Engineer: The site on our target, ribosome-binding factor A from Clostridia, features a phenylalanine on a helix, flanked by loops. The binder is an antibody Fv, numbered sequentially along each chain.

Target: MAVIESEFKKALSEVISEMKDPRISGMTSVTRIEISRDLSCAKAYISVYDDEKKKKSTFETLAHAEHFIKNEIGSKISIRRLPEIRFIPDYSIEYGSRINELLKKV

Starting binder: VH: EVQLVESGGGLVQPGGSLRLSCAASGFTLSDYKMHWVRQAPGKGLEWVGWIASPYYATNYADSVKGRFTISADTSKNTAYLQMNSLRAEDTAVYYCARGGDSRSRSASSSNKLDYWGQGTLVTVSS VL: DIQMTQSPSSLSASVGDRVTITCRASQDIRRFLAWYQQKPGKAPKLLIYSASSLQSGVPSRFSGSGSGTDFTLTISSLQPEDFATYYCQQTKNPPYTFGQGTKVEIK

Modelled complex:
């Protein structure tokens, strides 16, 4: 599972980097992939460093493009079943940054 | 029924610019990836790049990256190749070709080039 | 980049001969391979996609086989109109590279 999740993460990152849609933030990164054991579902955790409007439009556009993204990934990796992709906001980077800033103020 | 017609080729000096057009008929351009492929005189085929219009997804060969830009105007059902900083080695017949249907559920068919235009010649010479 | 190497570079054959052209990828491309025919002065024409699927309108004497890194285009009974150059193309990852071509001459 860890190997498949790593390959999926790399492929997804490459596909997103190819998408020049202005509704997608240029500061979009894939932080973590969780794939179900039966390969039916992939949770893609996405960090977007941008204002709230741009974050919203990024996730809306990725969700709308799920079919296109899934097809592009299918050519890049060897996987028995190509999972449905859910794009989930990842706030862990923002949380870590807030903790670091609070610690510096002490 | 399906037709692709390239235009805009010609003679240009090194360092110059040229814009190629690929007018599509018989299908909706935004439903397919559109590719550019070139062939230098007496040489083989070289893939240049592609565009998938709905998400402005593009990719380019390293030999043209940063100098060439692929775009599309879906209202005119036309794809474009903007070529800047042209070099002698860019001299070629440029083809546009229809790639896979972006709506297809089969990834293996998504990049086959099933229809090609007649090509347009670009000559880069001083 | 995935390199595509065709063999032979050229060949001569008689009408009715069985002709085999091979294509090797520098890494595993599964079945993401297409074959094209190009006649002098013309655009390429798609023959085979997904390694072995025959494109609509292409004569059944053309067939493709292989997966992974080794692929073959076969013309079961060569016809005079098959005089052309043949290219393979990997369709797995950009850049979607072509083989260098195989010129088929009819005796």
């Amino acid at each position: 599972m860890a190997v498949i999740e790593s390959e999926f993460k790399k492929a997804l990152s490459e596909v997103i980097s190819e998408m020049k849609d202005p509704r997608i933030s240029g500061m979009t990164s894939v932080t973590r992939i969780e794939i179900s054991r039966d390969l039916s579902c992939a949770k893609a955790y996405i960090s977007v460093y941008d204002d709230e409007k741009k974050k919203k439009s990024t996730f809306e556009t990725l969700a709308h493009a799920e079919h296109f993204i899934k097809n592009e990934i299918g050519s890049k990796i060897s996987i028995r079943r190509l999972p449905e992709i859910r794009f989930i906001p990842d706030y862990s980077i923002e949380y870590g940054s807030r903790i670091n800033e609070l610690l510096k103020k002490v | 029924e399906v037709q692709l017609v390239e235009s805009g080729g010609g003679l240009v000096q090194p360092g110059g610019s040229l814009r190629l057009s690929c007018a599509a008929s018989g299908f909706t351009l935004s439903d397919y990836k559109m590719h550019w492929v070139r062939q230098a005189p007496g040489k083989g085929l070289e893939w240049v790049g592609w565009i998938a219009s709905p998400y402005y997804a593009t990719n380019y060969a390293d030999s043209v990256k940063g100098r060439f830009t692929i775009s599309a105007d879906t209202s005119k059902n036309t794809a474009y190749l903007q070529m800047n900083s042209l070099r002698a080695e860019d001299t070629a017949v440029y083809y546009c070709a229809r790639g896979g249907d972006s709506r297809s559920r089969s990834a293996s068919s998504s990049n086959k080039l099933d229809y090609w235009g007649q090509g347009t010649l670009v000559t880069v010479s001083s | 980049d995935i390199q595509m190497t065709q063999s032979p570079s050229s060949l001569s054959a008689s009408v009715g001969d069985r002709v085999t052209i091979t294509c090797r990828a520098s890494q595993d491309i599964r079945r993401f391979l297409a074959w094209y025919q190009q006649k002098p002065g013309k655009a390429p024409k798609l023959l085979i996609y997904s390694a072995s699927s025959l494109q609509s309108g292409v004569p059944s004497r053309f067939s493709g086989s292989g997966s992974g890194t080794d692929f073959t285009l076969t013309i079961s009974s060569l016809q005079p109109e098959d005089f052309a150059t043949y290219y393979c193309q990997q369709t797995k990852n950009p850049p979607y590279t072509f083989g260098q071509g195989t010129k088929v001459e009819i005796k």

Analyst: That residue is target Phe68. Every structure and binding outcome here is computed from modelled complexes, not measured.

Engineer: Would heavy Tyr55 to Met be a step backward?

Analyst: Yes, predicted binding worsens sharply. In CDR-H2, Tyr55 rests against target Met19, Ala65 and Phe68 and hydrogen-bonds to the backbones of Asp21 and His64. The mutant has no reliable pose. Flexible methionine probably cannot replace a broad ring with a polar tip.

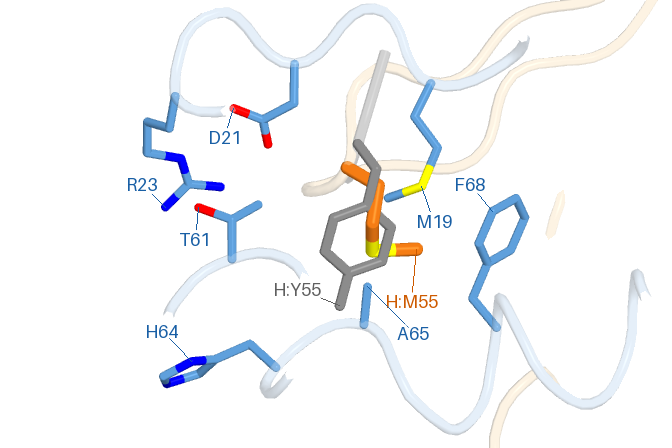
Heavy Tyr55 to Met near target Met19, His64, Ala65 and Phe68, with the old side chain gray, the new orange and target residues blue. Here and below, any dashes link polar atoms that lie close in one sampled model; the text follows the consensus of the predictions, so the two can differ.

Engineer: Do light Arg30 to Asn and Phe32 to Ser make a weaker binder?

Analyst: Yes, far weaker by prediction. In CDR-L1, Arg30 hydrogen-bonds to the backbones of target Gly74 and Ile77, while Phe32 leans on Ser75. Shorter side chains may not reach, and the model finds no dependable placement.

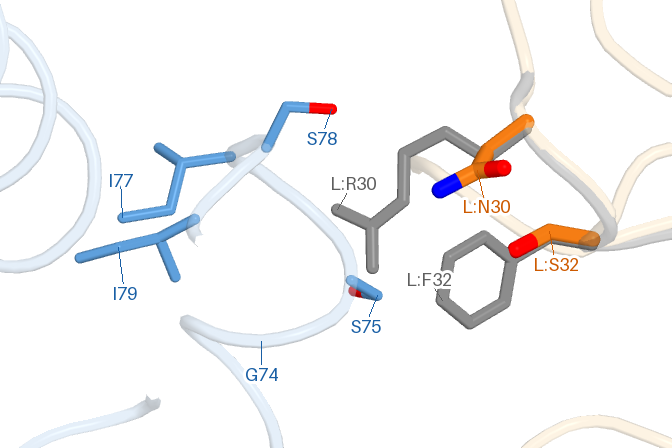
Light Arg30 to Asn and Phe32 to Ser, overlaid on the earlier pose, near target Gly74, Ser75 and Ile77.

Engineer: Is the effect of heavy Tyr55 to Asn with light Asn93 to Ile positive, negative or null?

Analyst: Strongly negative for predicted affinity, with the pose left uncertain. Asn93, in CDR-L3, only grazes target Ser75 and Lys76. I suspect the lost tyrosine, since asparagine offers hydrogen bonds but little packing surface.

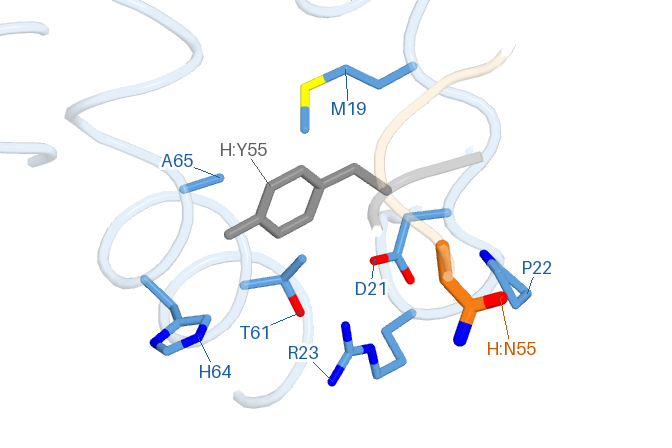
Heavy Tyr55 to Asn near target Met19, Asp21, His64 and Ala65.

Engineer: Sort heavy Tyr56 to Phe with light Phe32 to Thr: stronger, weaker or no change?

Analyst: Weaker, as modelled. Position 56 in CDR-H2 keeps its backbone hydrogen bond to target Lys20 and its packing on Lys20 and Asp21, but loses Pro22. Thr32 gives up target Ser75. Either loss could matter.

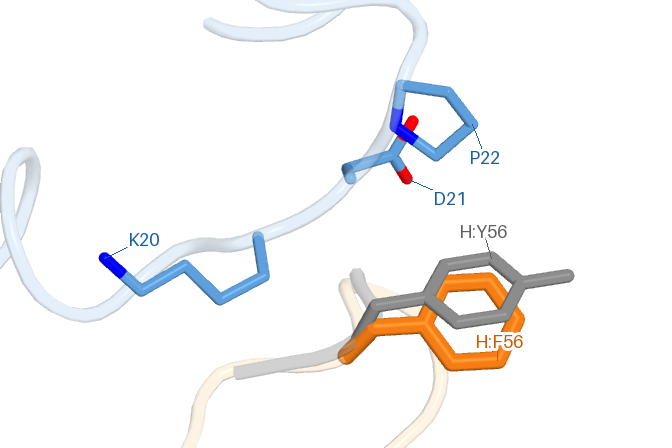
Heavy Tyr56 to Phe beside target Lys20, Asp21 and Pro22.

Engineer: Would heavy Tyr56 to Glu with heavy Thr58 to Lys set us back?

Analyst: Yes, expected binding worsens. These CDR-H2 positions keep their backbone bonds to target Lys20 and Glu18, respectively, but the new charges form no salt bridges. Contact with target Pro22 goes again, suggesting that tyrosine suits this loop.

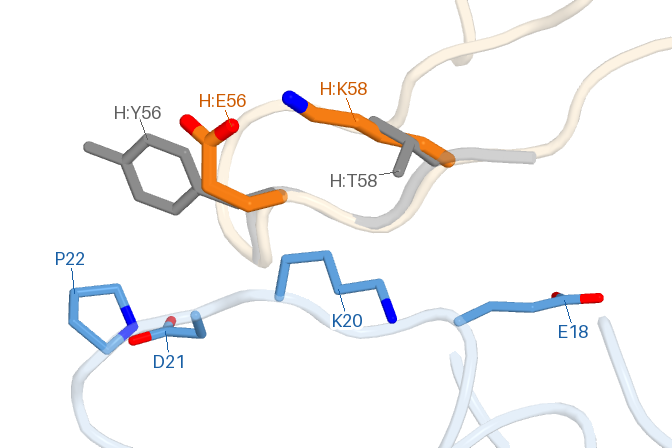
Heavy Tyr56 to Glu and Thr58 to Lys near target Glu18, Lys20 and Pro22.

Engineer: Do heavy Pro54 to Glu and Ala57 to Ser weaken the binder?

Analyst: No, it is predicted stronger and becomes the incumbent. In CDR-H2, Pro54 only brushes target Asp21 and Arg23, whereas Glu54 hydrogen-bonds to His64. Ser57 keeps target Phe68 but loses Met19.

There are other costs: heavy Tyr55 loses Met19 and its Asp21 bond, heavy Thr58 loses its Glu18 bond, and heavy Arg105 nears the like-charged target Lys70. The new hydrogen bond may help offset these, but neither change is isolated.

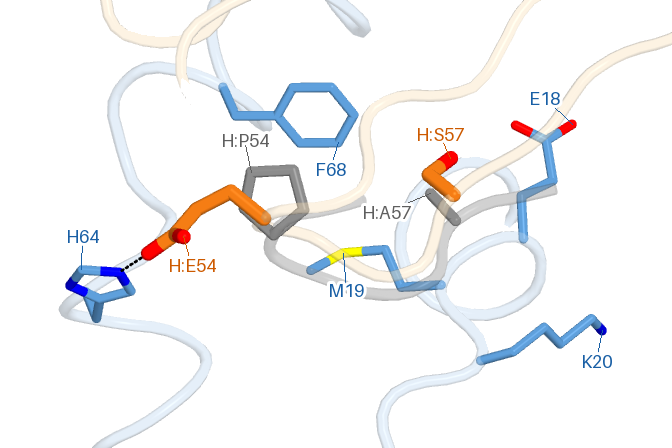
Heavy Pro54 to Glu and Ala57 to Ser near target Met19, His64 and Phe68.

Engineer: Are heavy Tyr55 to Val and Arg103 to Leu together positive, negative or null?

Analyst: Heavily negative in the prediction, with no trustworthy pose. Arg103, in CDR-H3, hardly meets target His67, while Tyr55 covers Ala65 and Phe68. Valine is hydrophobic but probably too short to do the same.

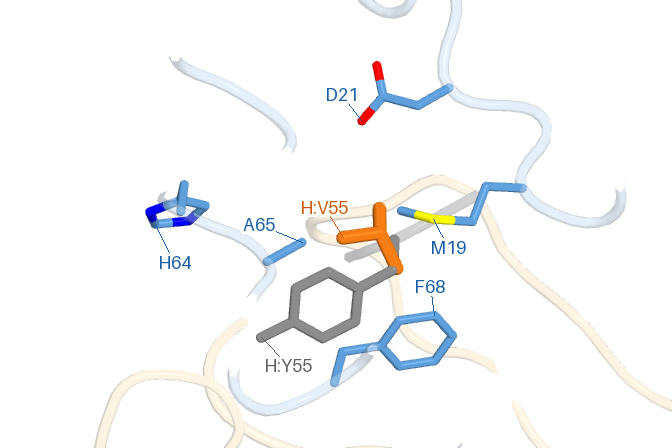
Heavy Tyr55 to Val near target Ala65 and Phe68.

Engineer: Which bin takes heavy Lys33 to Asn with heavy Ser104 to Thr?

Analyst: Much weaker, computationally. Lys33 in CDR-H1 forms a salt bridge with target Glu72, and the backbone of Ser104 in CDR-H3 bonds to Asn71. No convincing pose remains. Threonine could keep a backbone bond, so the lost charge is the likelier cause.

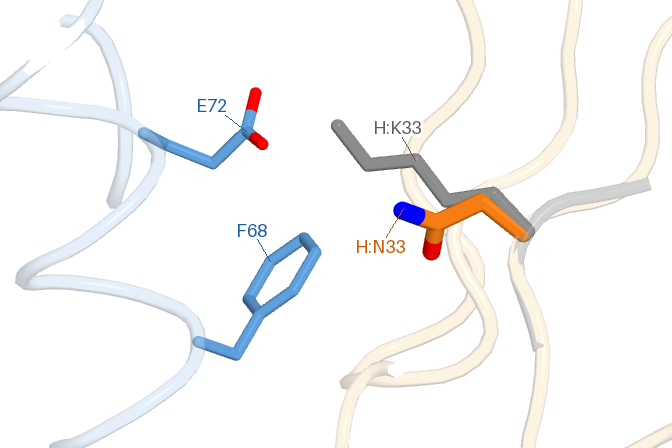
Heavy Lys33 to Asn, overlaid on the earlier pose, near target Phe68 and Glu72.

Engineer: Would light Lys92 to Arg with light Asn93 to Ser be a step backward?

Analyst: No, a predicted step forward, and both join the incumbent. In CDR-L3, the backbone bond from Lys92 to target Ser75 gives way to Arg92 hydrogen bonds with the Gly74 and Ile77 backbones. Ser93 now nestles against Ser75. Arginine's several donors plausibly suit the carbonyls at this helix end, though the pair shares the credit.

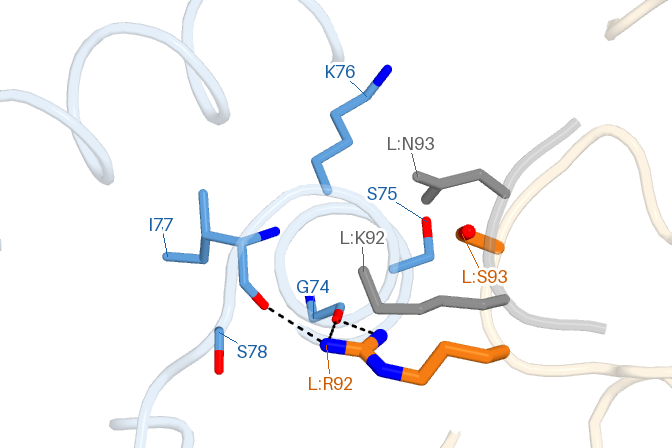
Light Lys92 to Arg and Asn93 to Ser near target Gly74, Ser75 and Ile77.

Engineer: Do heavy Tyr55 to Glu and Tyr56 to Arg give a weaker binder?

Analyst: Yes, much weaker as modelled, and it does not dock convincingly. One ring covers target Ala65 and Phe68, the other Lys20 through Pro22. Flexible, charged side chains are probably poor substitutes for those flat surfaces.

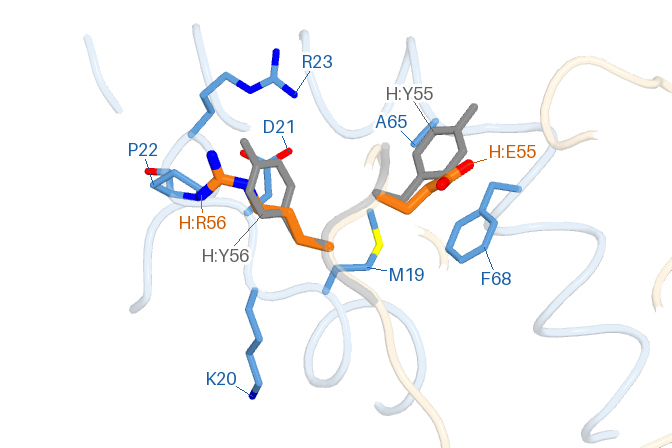
Heavy Tyr55 to Glu and Tyr56 to Arg, overlaid on the earlier pose, near target Lys20, Pro22, Ala65 and Phe68.

Engineer: Is heavy Tyr55 to Phe with heavy Tyr56 to Gly positive, negative or null?

Analyst: Sharply negative for expected affinity, again without a settled pose. Phenylalanine keeps a ring for target Phe68, but glycine leaves no side chain for Pro22 and may loosen the binder's loop. We therefore cannot tell what the Tyr55 hydroxyl alone is worth.

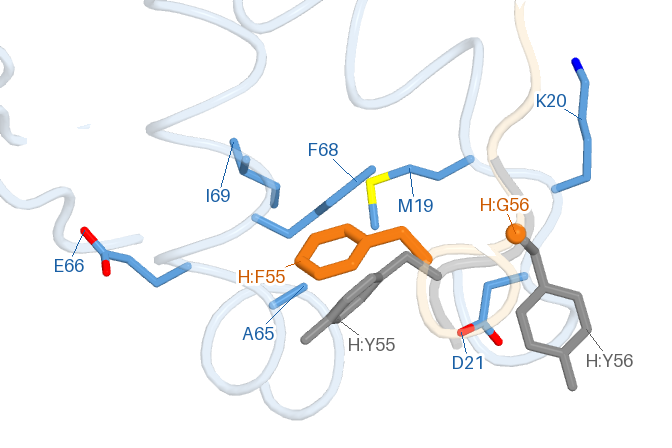
Heavy Tyr55 to Phe and Tyr56 to Gly, overlaid on the earlier pose, near target Lys20, Ala65 and Phe68.

Engineer: Sort heavy Ser102 to Ile: stronger, weaker or no change?

Analyst: Stronger by prediction, making it the incumbent. Ser102 in CDR-H3 scarcely reaches target Phe68, while Ile102 packs against it and adds a backbone hydrogen bond. Heavy Glu54 also gains a salt bridge and a backbone bond with target Arg23, and heavy Tyr55 regains Met19. This change stands alone, and likely helps by burying more of the phenylalanine ring.

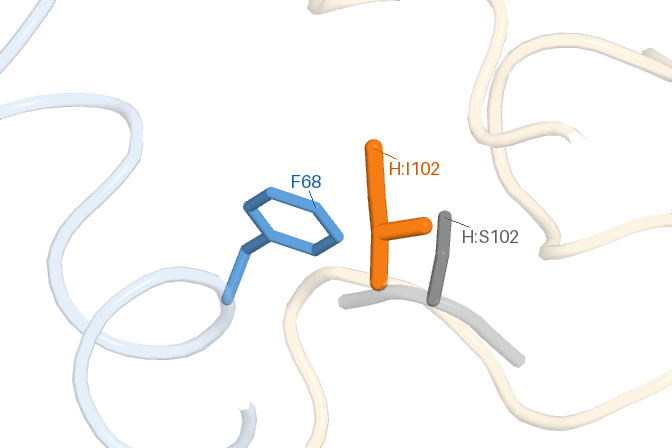
Heavy Ser102 to Ile beside target Phe68.

Engineer: Would heavy Ser109 to Tyr with light Phe32 to Lys lose ground?

Analyst: Yes, predicted binding falls steeply. Tyr109 in CDR-H3 reaches target Asn71, where serine has no lasting contact. Light position 32 now has no stable target contact with either residue, so the contacts do not explain the drop.

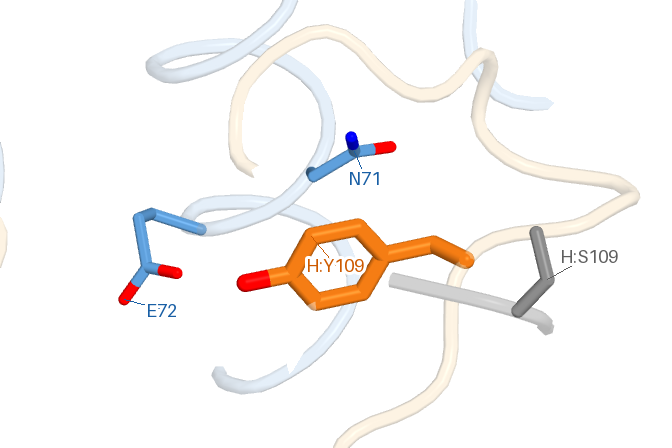
Heavy Ser109 to Tyr near target Asn71 and Glu72.

Engineer: Does heavy Ser109 to Tyr with light Arg31 to Asn weaken it?

Analyst: No, computed binding is about unchanged, and the incumbent stays. Tyr109 again meets target Asn71, while position 31 in CDR-L1 makes no lasting contact either way. That points to light Lys32 as the previous mutant's problem, perhaps because Phe32 supports the binder's own loops.

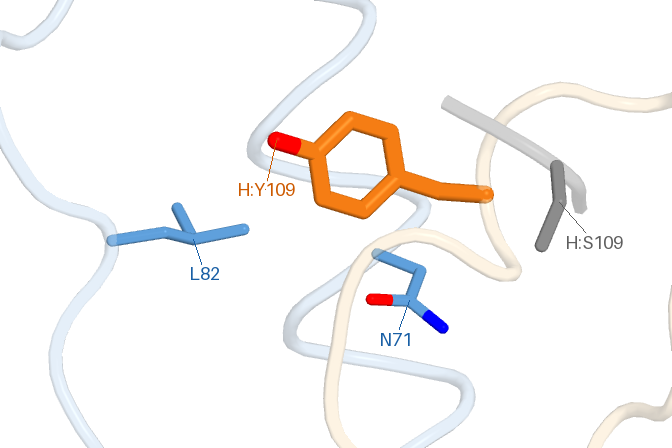
Heavy Ser109 to Tyr, with the old binder overlaid on the new pose, near target Asn71 and Leu82.

Engineer: Is heavy Trp50 to Leu with light Arg30 to Val positive, negative or null?

Analyst: Very negative, as predicted. Trp50 in CDR-H2 lies against target Phe68 and Glu72, and Arg30 now bonds to the Ile79 backbone. Neither replacement holds a contact, and light Arg92 loses its bond to target Gly74. Both seem too short, and valine's side chain cannot hydrogen-bond.

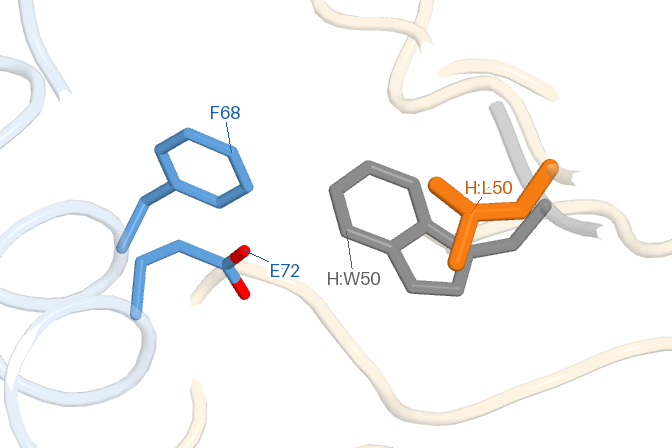
Heavy Trp50 to Leu near target Phe68 and Glu72.

Engineer: Which bin takes light Tyr96 to Phe?

Analyst: Essentially no predicted change, so the incumbent stays. Neither residue at this CDR-L3 position consistently touches the target, and the hydroxyl appears dispensable.

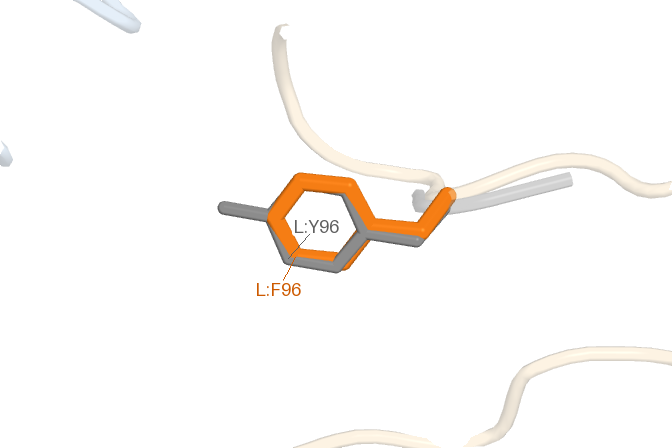
Light Tyr96 to Phe, with no target residue close enough to draw.

Engineer: Which design comes out best?

Analyst: The one carrying heavy Glu54, Ser57 and Ile102 with light Arg92 and Ser93. It is predicted to bind far better than the start, with a confidently modelled interface.

Its sequence: VH: EVQLVESGGGLVQPGGSLRLSCAASGFTLSDYKMHWVRQAPGKGLEWVGWIASEYYSTNYADSVKGRFTISADTSKNTAYLQMNSLRAEDTAVYYCARGGDIRSRSASSSNKLDYWGQGTLVTVSS VL: DIQMTQSPSSLSASVGDRVTITCRASQDIRRFLAWYQQKPGKAPKLLIYSASSLQSGVPSRFSGSGSGTDFTLTISSLQPEDFATYYCQQTRSPPYTFGQGTKVEIK

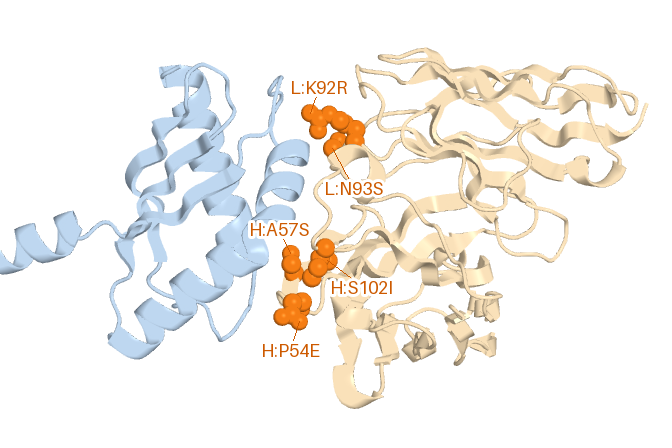
The final complex, with the target pale blue, the binder pale orange and side chains that differ from the start as orange spheres.

Engineer: What does this target want from a binder?

Analyst: The predictions favor enclosing target Phe68 with aromatic and hydrophobic side chains at heavy Trp50, Tyr55 and Ile102, with small residues at heavy 52 and 57 and heavy Tyr56 along the target's Lys20 to Pro22 loop. Around that core, they favor complementary charges: heavy Lys33 for target Glu72, and heavy Glu54 for target Arg23. Light Arg30 and Arg92 supply long hydrogen-bond donors for the target backbone from Gly74 to Ile79, with small light Ser93 against Ser75.

They disfavor replacing heavy Tyr55 and, on the evidence of paired changes, replacing heavy Tyr56 or shortening heavy Trp50, heavy Lys33 or light Arg30. Light Phe32 also looks worth keeping, even without a steady target contact.